# Variants of an antibody Fv against a Rhizobium DUF982 protein

The starting design is an antibody Fv that sits across helices and a connecting loop of its target, a DUF982 domain-containing protein from Rhizobium. All structures and outcomes here are computed predictions, and real binding may differ.

Target: MAVIRVDFGVTWSAPVHVRVGNGIRQEISGPDAALECLKHRWPEKRCELYAQARQLCLAAVCKHGSLERARQAFVNAAADAKMLA

Starting design: VH: QVQLVQSGAEVKKPGASVKVSCKASGYNIANYATNWMRQAPGQGLEWMGWILLRYDATTYADKFQGRVTFTLDTSISTAYMELSRLRSDDTAVYYCARLGSYTRGFEYWGQGTLVTVSS VL: DVVMTQSPLSLPVTLGQPASISCRSSQSLQDGYGNNYLHWYLQKPGQSPQLLIYLASNRASGVPDRFSGSGSGTDFTLKISRVEAEDVGVYYCMQTWAVTLTFGQGTKLEIK

The predicted pose of the binder on its target:
Amino acid sequence: MAVIRVDFGVTWSAPVHVRVGNGIRQEISGPDAALECLKHRWPEKRCELYAQARQLCLAAVCKHGSLERARQAFVNAAADAKMLA
Amino acid sequence: QVQLVQSGAEVKKPGASVKVSCKASGYNIANYATNWMRQAPGQGLEWMGWILLRYDATTYADKFQGRVTFTLDTSISTAYMELSRLRSDDTAVYYCARLGSYTRGFEYWGQGTLVTVSS
Amino acid sequence: DVVMTQSPLSLPVTLGQPASISCRSSQSLQDGYGNNYLHWYLQKPGQSPQLLIYLASNRASGVPDRFSGSGSGTDFTLKISRVEAEDVGVYYCMQTWAVTLTFGQGTKLEIK
Repeated sequence: MAVIRVDFGVTWSAPVHVRVGNGIRQEISGPDAALECLKHRWPEKRCELYAQARQLCLAAVCKHGSLERARQAFVNAAADAKMLA
Repeated sequence: QVQLVQSGAEVKKPGASVKVSCKASGYNIANYATNWMRQAPGQGLEWMGWILLRYDATTYADKFQGRVTFTLDTSISTAYMELSRLRSDDTAVYYCARLGSYTRGFEYWGQGTLVTVSS
Repeated sequence: DVVMTQSPLSLPVTLGQPASISCRSSQSLQDGYGNNYLHWYLQKPGQSPQLLIYLASNRASGVPDRFSGSGSGTDFTLKISRVEAEDVGVYYCMQTWAVTLTFGQGTKLEIK
């Protein structure tokens, strides 16, 4: 099986640290990792801040929009979900 | 060398649908958003939305919501835009495009596909 | 949506003379690092649009240095120091700041 390389290559200036429930503290280094977290490790209750974070992180991985805006939206959503560690 | 090659011109009657293809080379189409724009004769560019398969995500501009569908066939590296319930003001050249390096805007454009809607 | 407003919409120019096109956005396109998410395109007659300037002031590969972009925040300018016949076409500004992408109305540059 050939290794498929994905060149997203974007990280934000400072990682965001999160924890899901009682799990291990995780380092989220960019919008790609943030989208994984939003999709797979988010609480069932998902509010407007979740939607905004997803939208801005999608824009960033699509190569437009501000990385700074995407990071801040993710921080706000994680804070609201009580996931900032 | 990223390249986007679109399907040929189409003539349609009002009420029909059209499906424009955009074959990508030089990259994995599943990992980059394919954007669609259109341009009516003598008019400016209008963004219709994008699809990004990697995240199972699509965005349609409000004007086209409910009439447009974006799909991909990764086995032939081809994106599709289907516009339904056509009317005469849908006559336009339709473009696919991909953004370049992060922060660089649309570097890669297809050659355009003229869709003419007439009775 | 971010509204992009260009002026003028029609720009007749004598060969060899300078040209200037303005683009104004309804909200700031500038991030905390000073990057402005505004790009300029030229669509020559019968062709697809081509990128001229990205991030307000950077020339795309192969673009002659007679083209320059400037501005920040909400006000941006594209300048051509000496217009040549090959510069004829419609110029668009476009923003990638927002999730939904928007273009200016276009400025048609013609040789008079």

Numbering runs sequentially along each chain. Heavy-chain CDR-H2 covers target L35, L58, V61 and C62, while CDR-H3 and light-chain CDR-L1 and CDR-L3 surround the target loop from K63 to S66. This design is the first lead.

## Light-chain Y37→F

Problem: Is the light-chain Y37→F mutant expected to bind the target less well than the starting design?

Solution: No, better binding is predicted, and this mutant becomes the current lead. Either ring at this CDR-L1 position rests on target G65 and S66. Removing the hydroxyl may let the loop settle differently, since light-chain D31 and T96 gain hydrogen bonds to target S66 and the H64 backbone, respectively.

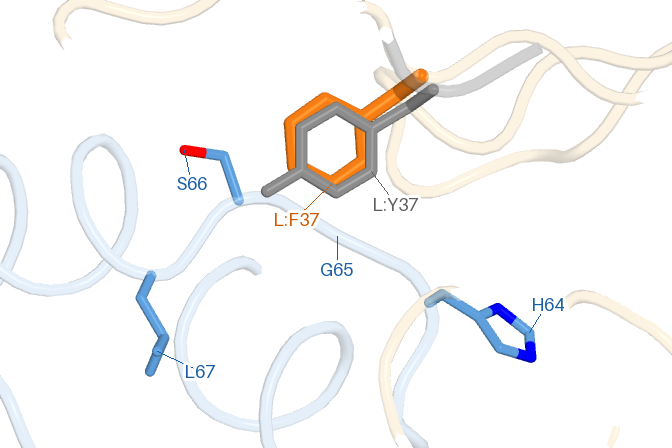
Light-chain Y37→F beside target H64 to L67, with the old side chain gray, the new one orange and the target blue. Throughout, dashed lines are the polar contacts of just the one model drawn; the text counts only contacts that most of the models share.

## Heavy-chain Y55→N

Problem: Is heavy-chain Y55→N worth making?

Solution: Not for binding, where no difference is expected. The CDR-H2 tyrosine hydrogen-bonds to target D32 and lies against L35, L58 and V61, which the shorter asparagine hardly reaches. New contacts, including heavy-chain L52 against target V61, may compensate. The tyrosine stays.

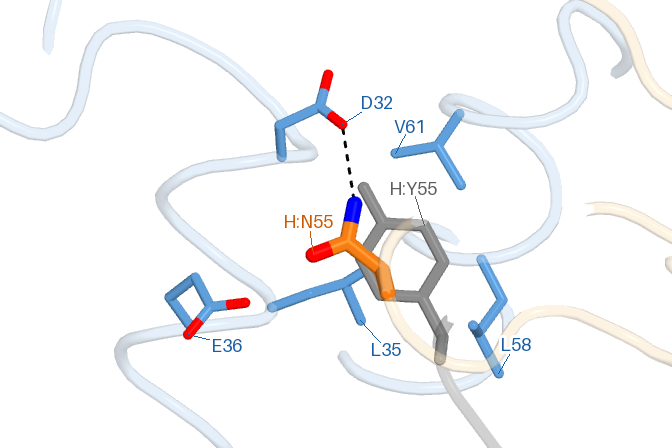
Heavy-chain Y55→N near target D32, L35, L58 and V61.

## Heavy-chain L99→P

Problem: Were the binder to carry heavy-chain L99→P, how would it fare?

Solution: Likely better than the current lead, which it replaces. Leucine in CDR-H3 contacts target K63 and H64, and proline keeps only K63. The contacts do not explain the gain, though proline may stiffen the loop in a useful shape.

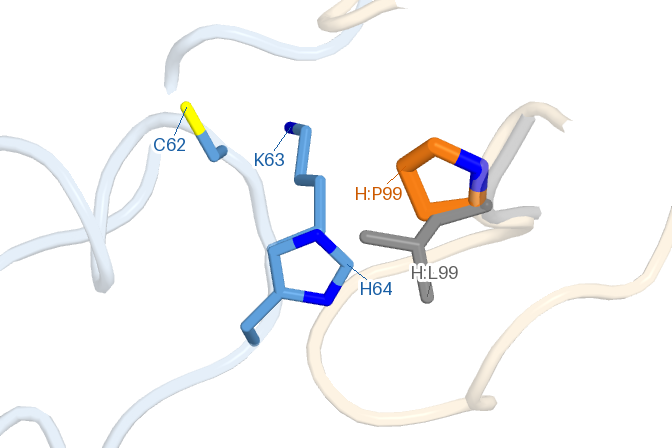
Heavy-chain L99→P beside target C62, K63 and H64.

## Heavy-chain Y32→E and light-chain V99→L

Problem: Is the mutant with heavy-chain Y32→E and light-chain V99→L predicted to bind more strongly?

Solution: Yes, stronger binding is predicted, and both changes are kept. The CDR-H1 tyrosine touches target K63 and hydrogen-bonds to the R5 backbone, whereas glutamate forms a salt bridge with K63. In CDR-L3, leucine meets target Q55 and L56 as valine does. Charge pairing is a plausible cause, but neither change is tested alone.

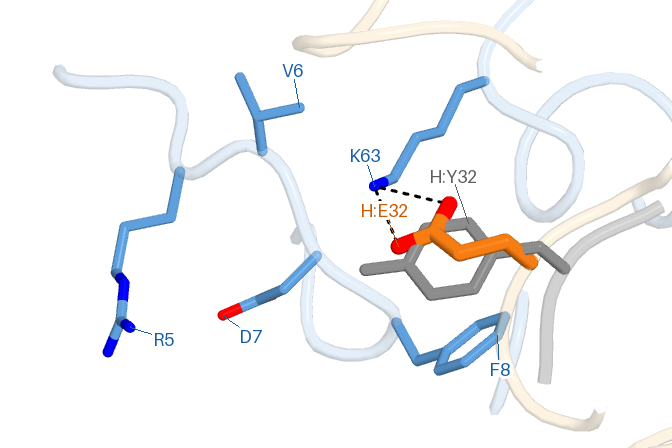
Heavy-chain Y32→E near target R5, F8 and K63.

## Heavy-chain Y102→F

Problem: Would heavy-chain Y102→F be expected to weaken binding?

Solution: No, comparable binding is expected, and the current lead stands. The CDR-H3 tyrosine contacts target K63 and L67 and hydrogen-bonds to the G65 and L67 backbone. Phenylalanine only grazes target F8 in a shifted pose, where heavy-chain R104 reaches target K63 and perhaps offsets the loss.

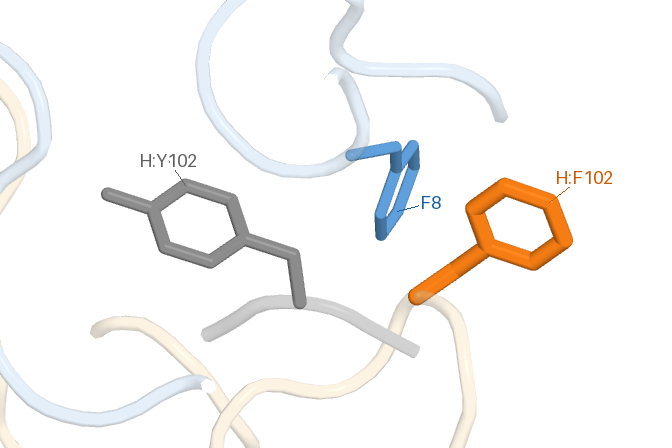
Heavy-chain Y102→F near target F8, with the old binder laid onto the new pose.

## Light-chain L99→N

Problem: Is light-chain L99→N worthwhile?

Solution: No gain or loss in binding is expected, so leucine stays. Asparagine gives up leucine's contact with target L56 but remains against Q55 and hydrogen-bonds to it, apparently an even trade of nonpolar for polar contact.

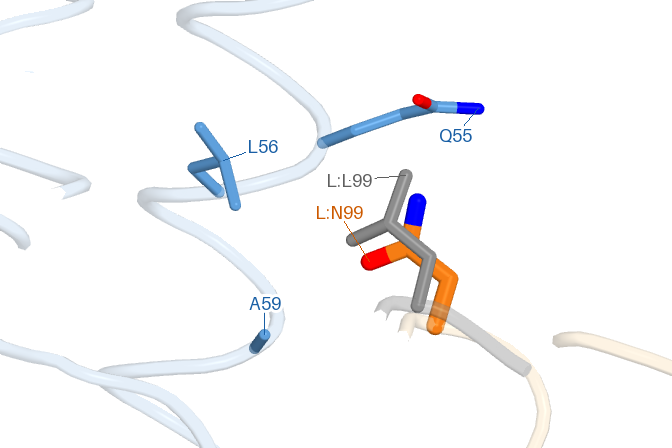
Light-chain L99→N beside target Q55, L56 and A59.

## Light-chain F37→S

Problem: How would the binder fare with light-chain F37→S?

Solution: Likely worse than the current lead, so phenylalanine stays. The ring covers target G65 and S66, while serine finds no lasting contact. The pose shifts and heavy-chain G100 loses its hydrogen bond to target K63, suggesting that the ring helps seat this loop.

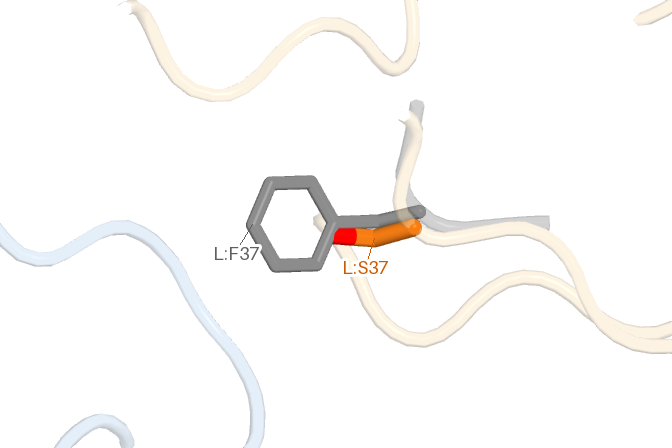
Light-chain F37→S, with the old binder laid onto the new pose and no target residue close enough to draw.

## Heavy-chain T58→S and R98→Y

Problem: Are heavy-chain T58→S and R98→Y together predicted to strengthen binding?

Solution: Yes, the prediction improves, and both carry forward. CDR-H2 position 58 has no stable target contact before or after. In CDR-H3, arginine puts a positive charge near target K63, which the neutral tyrosine only brushes. Relief of repulsion may help, although the two contributions cannot be separated.

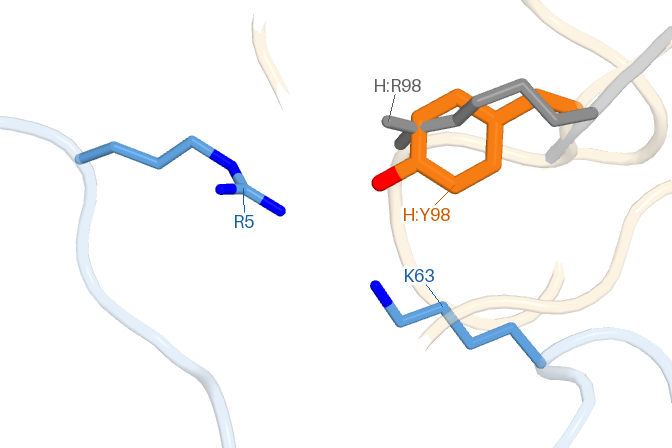
Heavy-chain R98→Y near target R5 and K63.

## Heavy-chain Y55→F

Problem: Would a loss of binding be expected from heavy-chain Y55→F?

Solution: No, similar binding is predicted, and the current lead remains. Phenylalanine keeps the nonpolar contacts with target L35, L58 and V61 but loses the hydrogen bond to D32. As with asparagine, that bond seems dispensable.

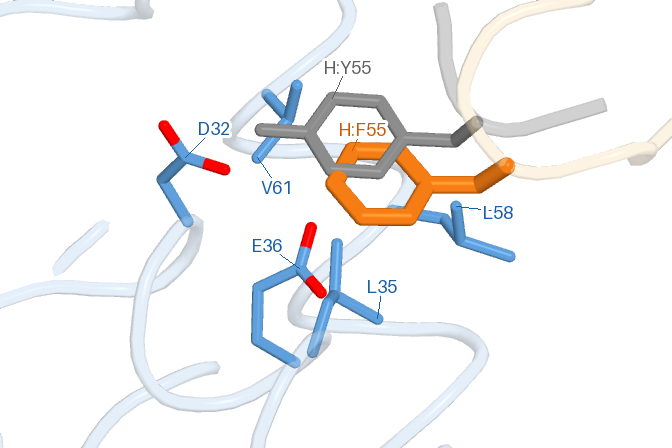
Heavy-chain Y55→F beside target D32, L35, L58 and V61.

## Heavy-chain E32→L and light-chain L101→D

Problem: Is it worth combining heavy-chain E32→L with light-chain L101→D?

Solution: Probably not; binding is predicted to fall sharply, and neither is kept. The heavy-chain leucine touches target F8 and K63 but forfeits the salt bridge. In CDR-L3, aspartate replaces nonpolar contact with target H64 by a hydrogen bond, which may not repay the cost of burying a charge. Either change could be responsible.

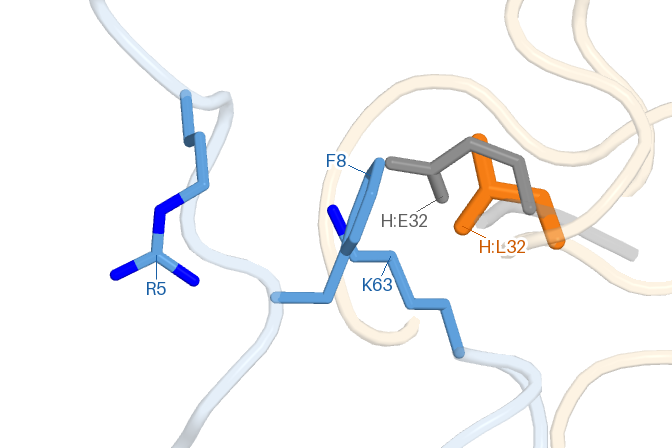
Heavy-chain E32→L near target R5, F8 and K63.

## Heavy-chain Y27→F and A33→F

Problem: Were the binder to carry heavy-chain Y27→F and A33→F, how would it compare?

Solution: Likely far worse than the current lead, so both are dropped. In CDR-H1, position 27 has no lasting target contact either way. At 33, alanine rests on target C62, and phenylalanine also reaches H64. The pose moves and heavy-chain Y102 loses its hydrogen bonds to the target backbone. Crowding at 33 is a reasonable inference, though that change is not isolated.

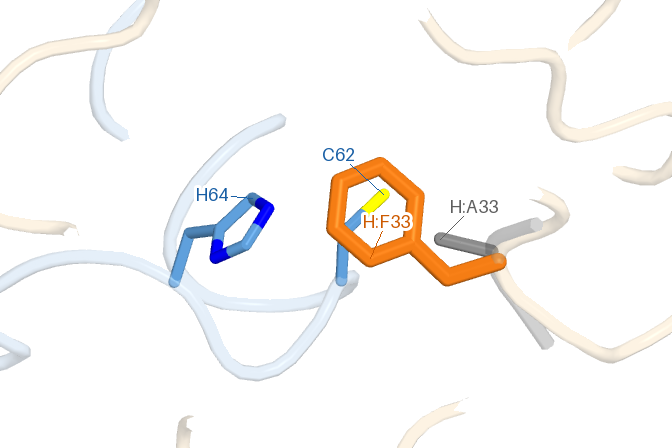
Heavy-chain A33→F beside target C62 and H64.

## Heavy-chain Y102→L

Problem: Is the heavy-chain Y102→L mutant predicted to bind more strongly?

Solution: No, it is predicted to be comparable, and tyrosine stays. Leucine loses the hydrogen bonds to target G65 and L67 and only skims K63. The contacts do not explain why this costs so little.

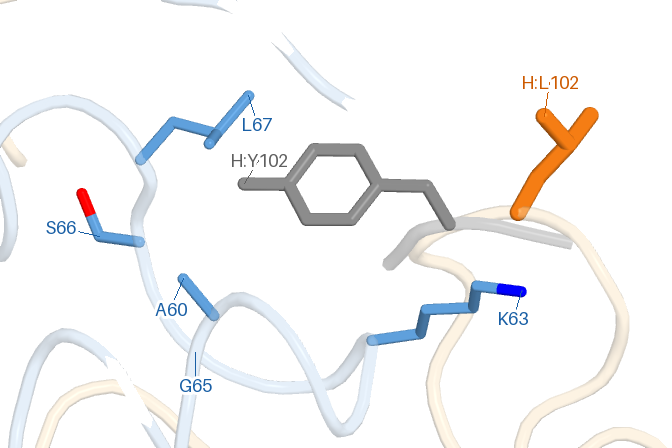
Heavy-chain Y102→L near target K63, G65 and L67.

## Light-chain G32→S and L99→M

Problem: Would weaker binding be expected with light-chain G32→S and L99→M?

Solution: Yes, weaker binding is predicted, and the pair is set aside. The CDR-L1 glycine's backbone hydrogen bond to target E68 disappears with serine, perhaps because serine allows fewer backbone shapes. Methionine keeps target Q55 but loses L56. Asparagine loses L56 without penalty, which casts suspicion on the serine without proving it.

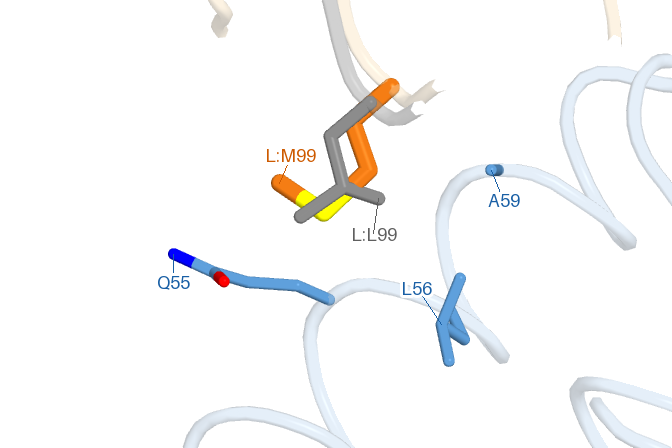
Light-chain L99→M beside target Q55, L56 and A59.

## Heavy-chain A57→D and Y102→F

Problem: Are heavy-chain A57→D and Y102→F worth making together?

Solution: Probably not; binding is predicted to fall, so the current lead holds. In CDR-H2, aspartate keeps alanine's contact with target L58 and adds a salt bridge to target R54. Phenylalanine touches target L67 without tyrosine's hydrogen bonds. Since Y102→F alone is neutral in an earlier lead, the aspartate is the likelier cause, possibly by placing charge against leucine.

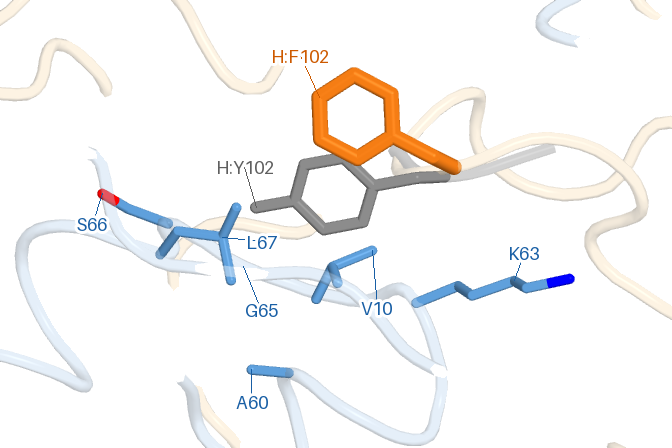
Heavy-chain Y102→F near target K63, G65 and L67.

## Heavy-chain Y55→E and A57→F

Problem: How would a mutant carrying heavy-chain Y55→E and A57→F fare?

Solution: Likely worse than the current lead, and neither change is kept. Glutamate retains target L35 and L58, loses D32 and V61, and pairs with K39. Phenylalanine extends alanine's contact from target L58 to R54. Charge on a nonpolar patch, added bulk or both may outweigh the new salt bridge.

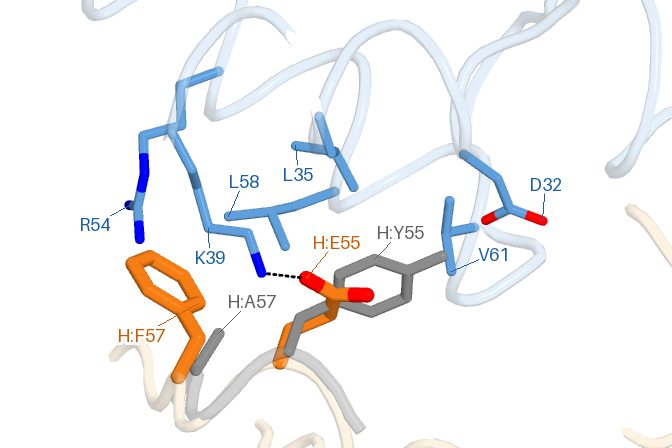
Heavy-chain Y55→E and A57→F near target L35, K39, R54 and L58.

## Light-chain Y33→Q

Problem: Is light-chain Y33→Q predicted to improve binding?

Solution: No, predicted binding is comparable, and the current lead stands. Glutamine in CDR-L1 lies against target E68 as tyrosine does, but lacks its hydrogen bond to S13, which apparently contributes little.

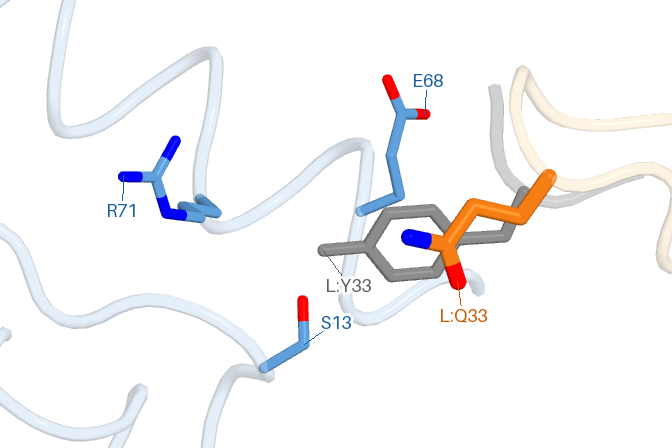
Light-chain Y33→Q beside target S13, E68 and R71.

## Light-chain Y33→D

Problem: Would the light-chain Y33→D mutant be expected to bind less well than the current lead?

Solution: No, better binding is predicted, and it becomes the current lead. Aspartate also loses the bond to target S13 and stays against E68, while heavy-chain W50 gains contact with target H64. An acid beside glutamate is not obviously favorable, so the local contacts leave the gain unexplained.

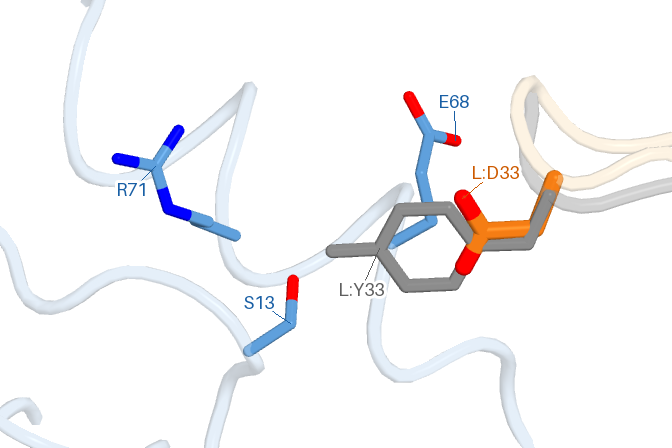
Light-chain Y33→D beside target S13, E68 and R71.

## Heavy-chain A57→M

Problem: Is heavy-chain A57→M worth adopting?

Solution: Probably not; a large drop in binding is predicted, and alanine stays. Methionine reaches target R54 as well as L58, but heavy-chain W50 loses target H64 and light-chain L99 loses target L56. All three mutants with a larger residue here fare worse, suggesting limited room against the helix.

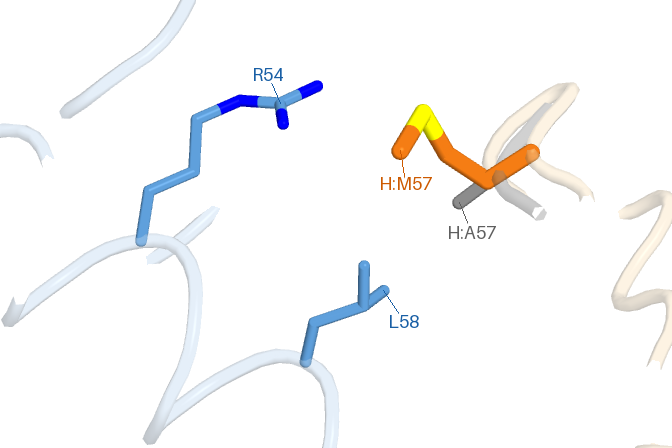
Heavy-chain A57→M beside target R54 and L58.

## The final design

The best design overall is the light-chain Y33→D mutant, predicted to bind far better than the start. It carries heavy-chain Y32→E, T58→S, R98→Y and L99→P, with light-chain Y33→D, Y37→F and V99→L, and its interface is modelled with confidence.

Final design: VH: QVQLVQSGAEVKKPGASVKVSCKASGYNIANEATNWMRQAPGQGLEWMGWILLRYDASTYADKFQGRVTFTLDTSISTAYMELSRLRSDDTAVYYCAYPGSYTRGFEYWGQGTLVTVSS VL: DVVMTQSPLSLPVTLGQPASISCRSSQSLQDGDGNNFLHWYLQKPGQSPQLLIYLASNRASGVPDRFSGSGSGTDFTLKISRVEAEDVGVYYCMQTWALTLTFGQGTKLEIK

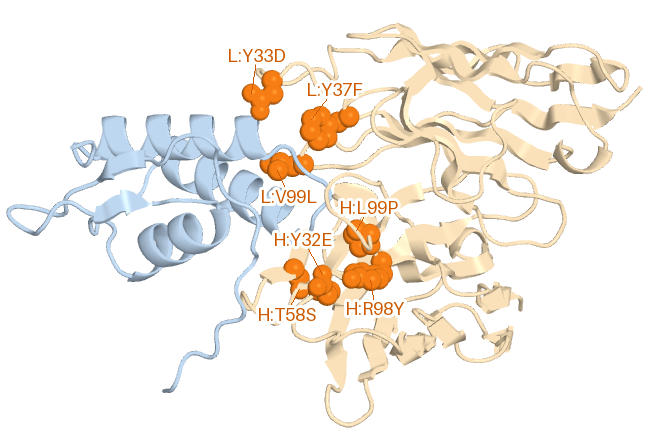
The final complex, with the target pale blue, the binder pale orange and side chains that differ from the start as orange spheres.

## What this target wants

The predictions favor a binder that encloses the target loop from K63 to S66. Near target K63, they favor proline at heavy-chain 99 and, judging from paired changes, an acid at heavy-chain 32 and a neutral residue at heavy-chain 98. Light-chain 37 does best as phenylalanine against target S66, and light-chain 33 as aspartate. The best design also retains light-chain L101 against target H64 and light-chain G32 bonded to target E68.

On the helix bearing target L58 and C62, heavy-chain W50 and L52 supply nonpolar contact, and the predictions favor small residues at heavy-chain 57 and probably 33. Heavy-chain 55 and 102 and light-chain 99 tolerate the neutral replacements tried singly. The predictions argue against bulk facing that helix, serine in place of the ring at light-chain 37 and, less certainly, acids at nonpolar contacts, even when they add a hydrogen bond or salt bridge.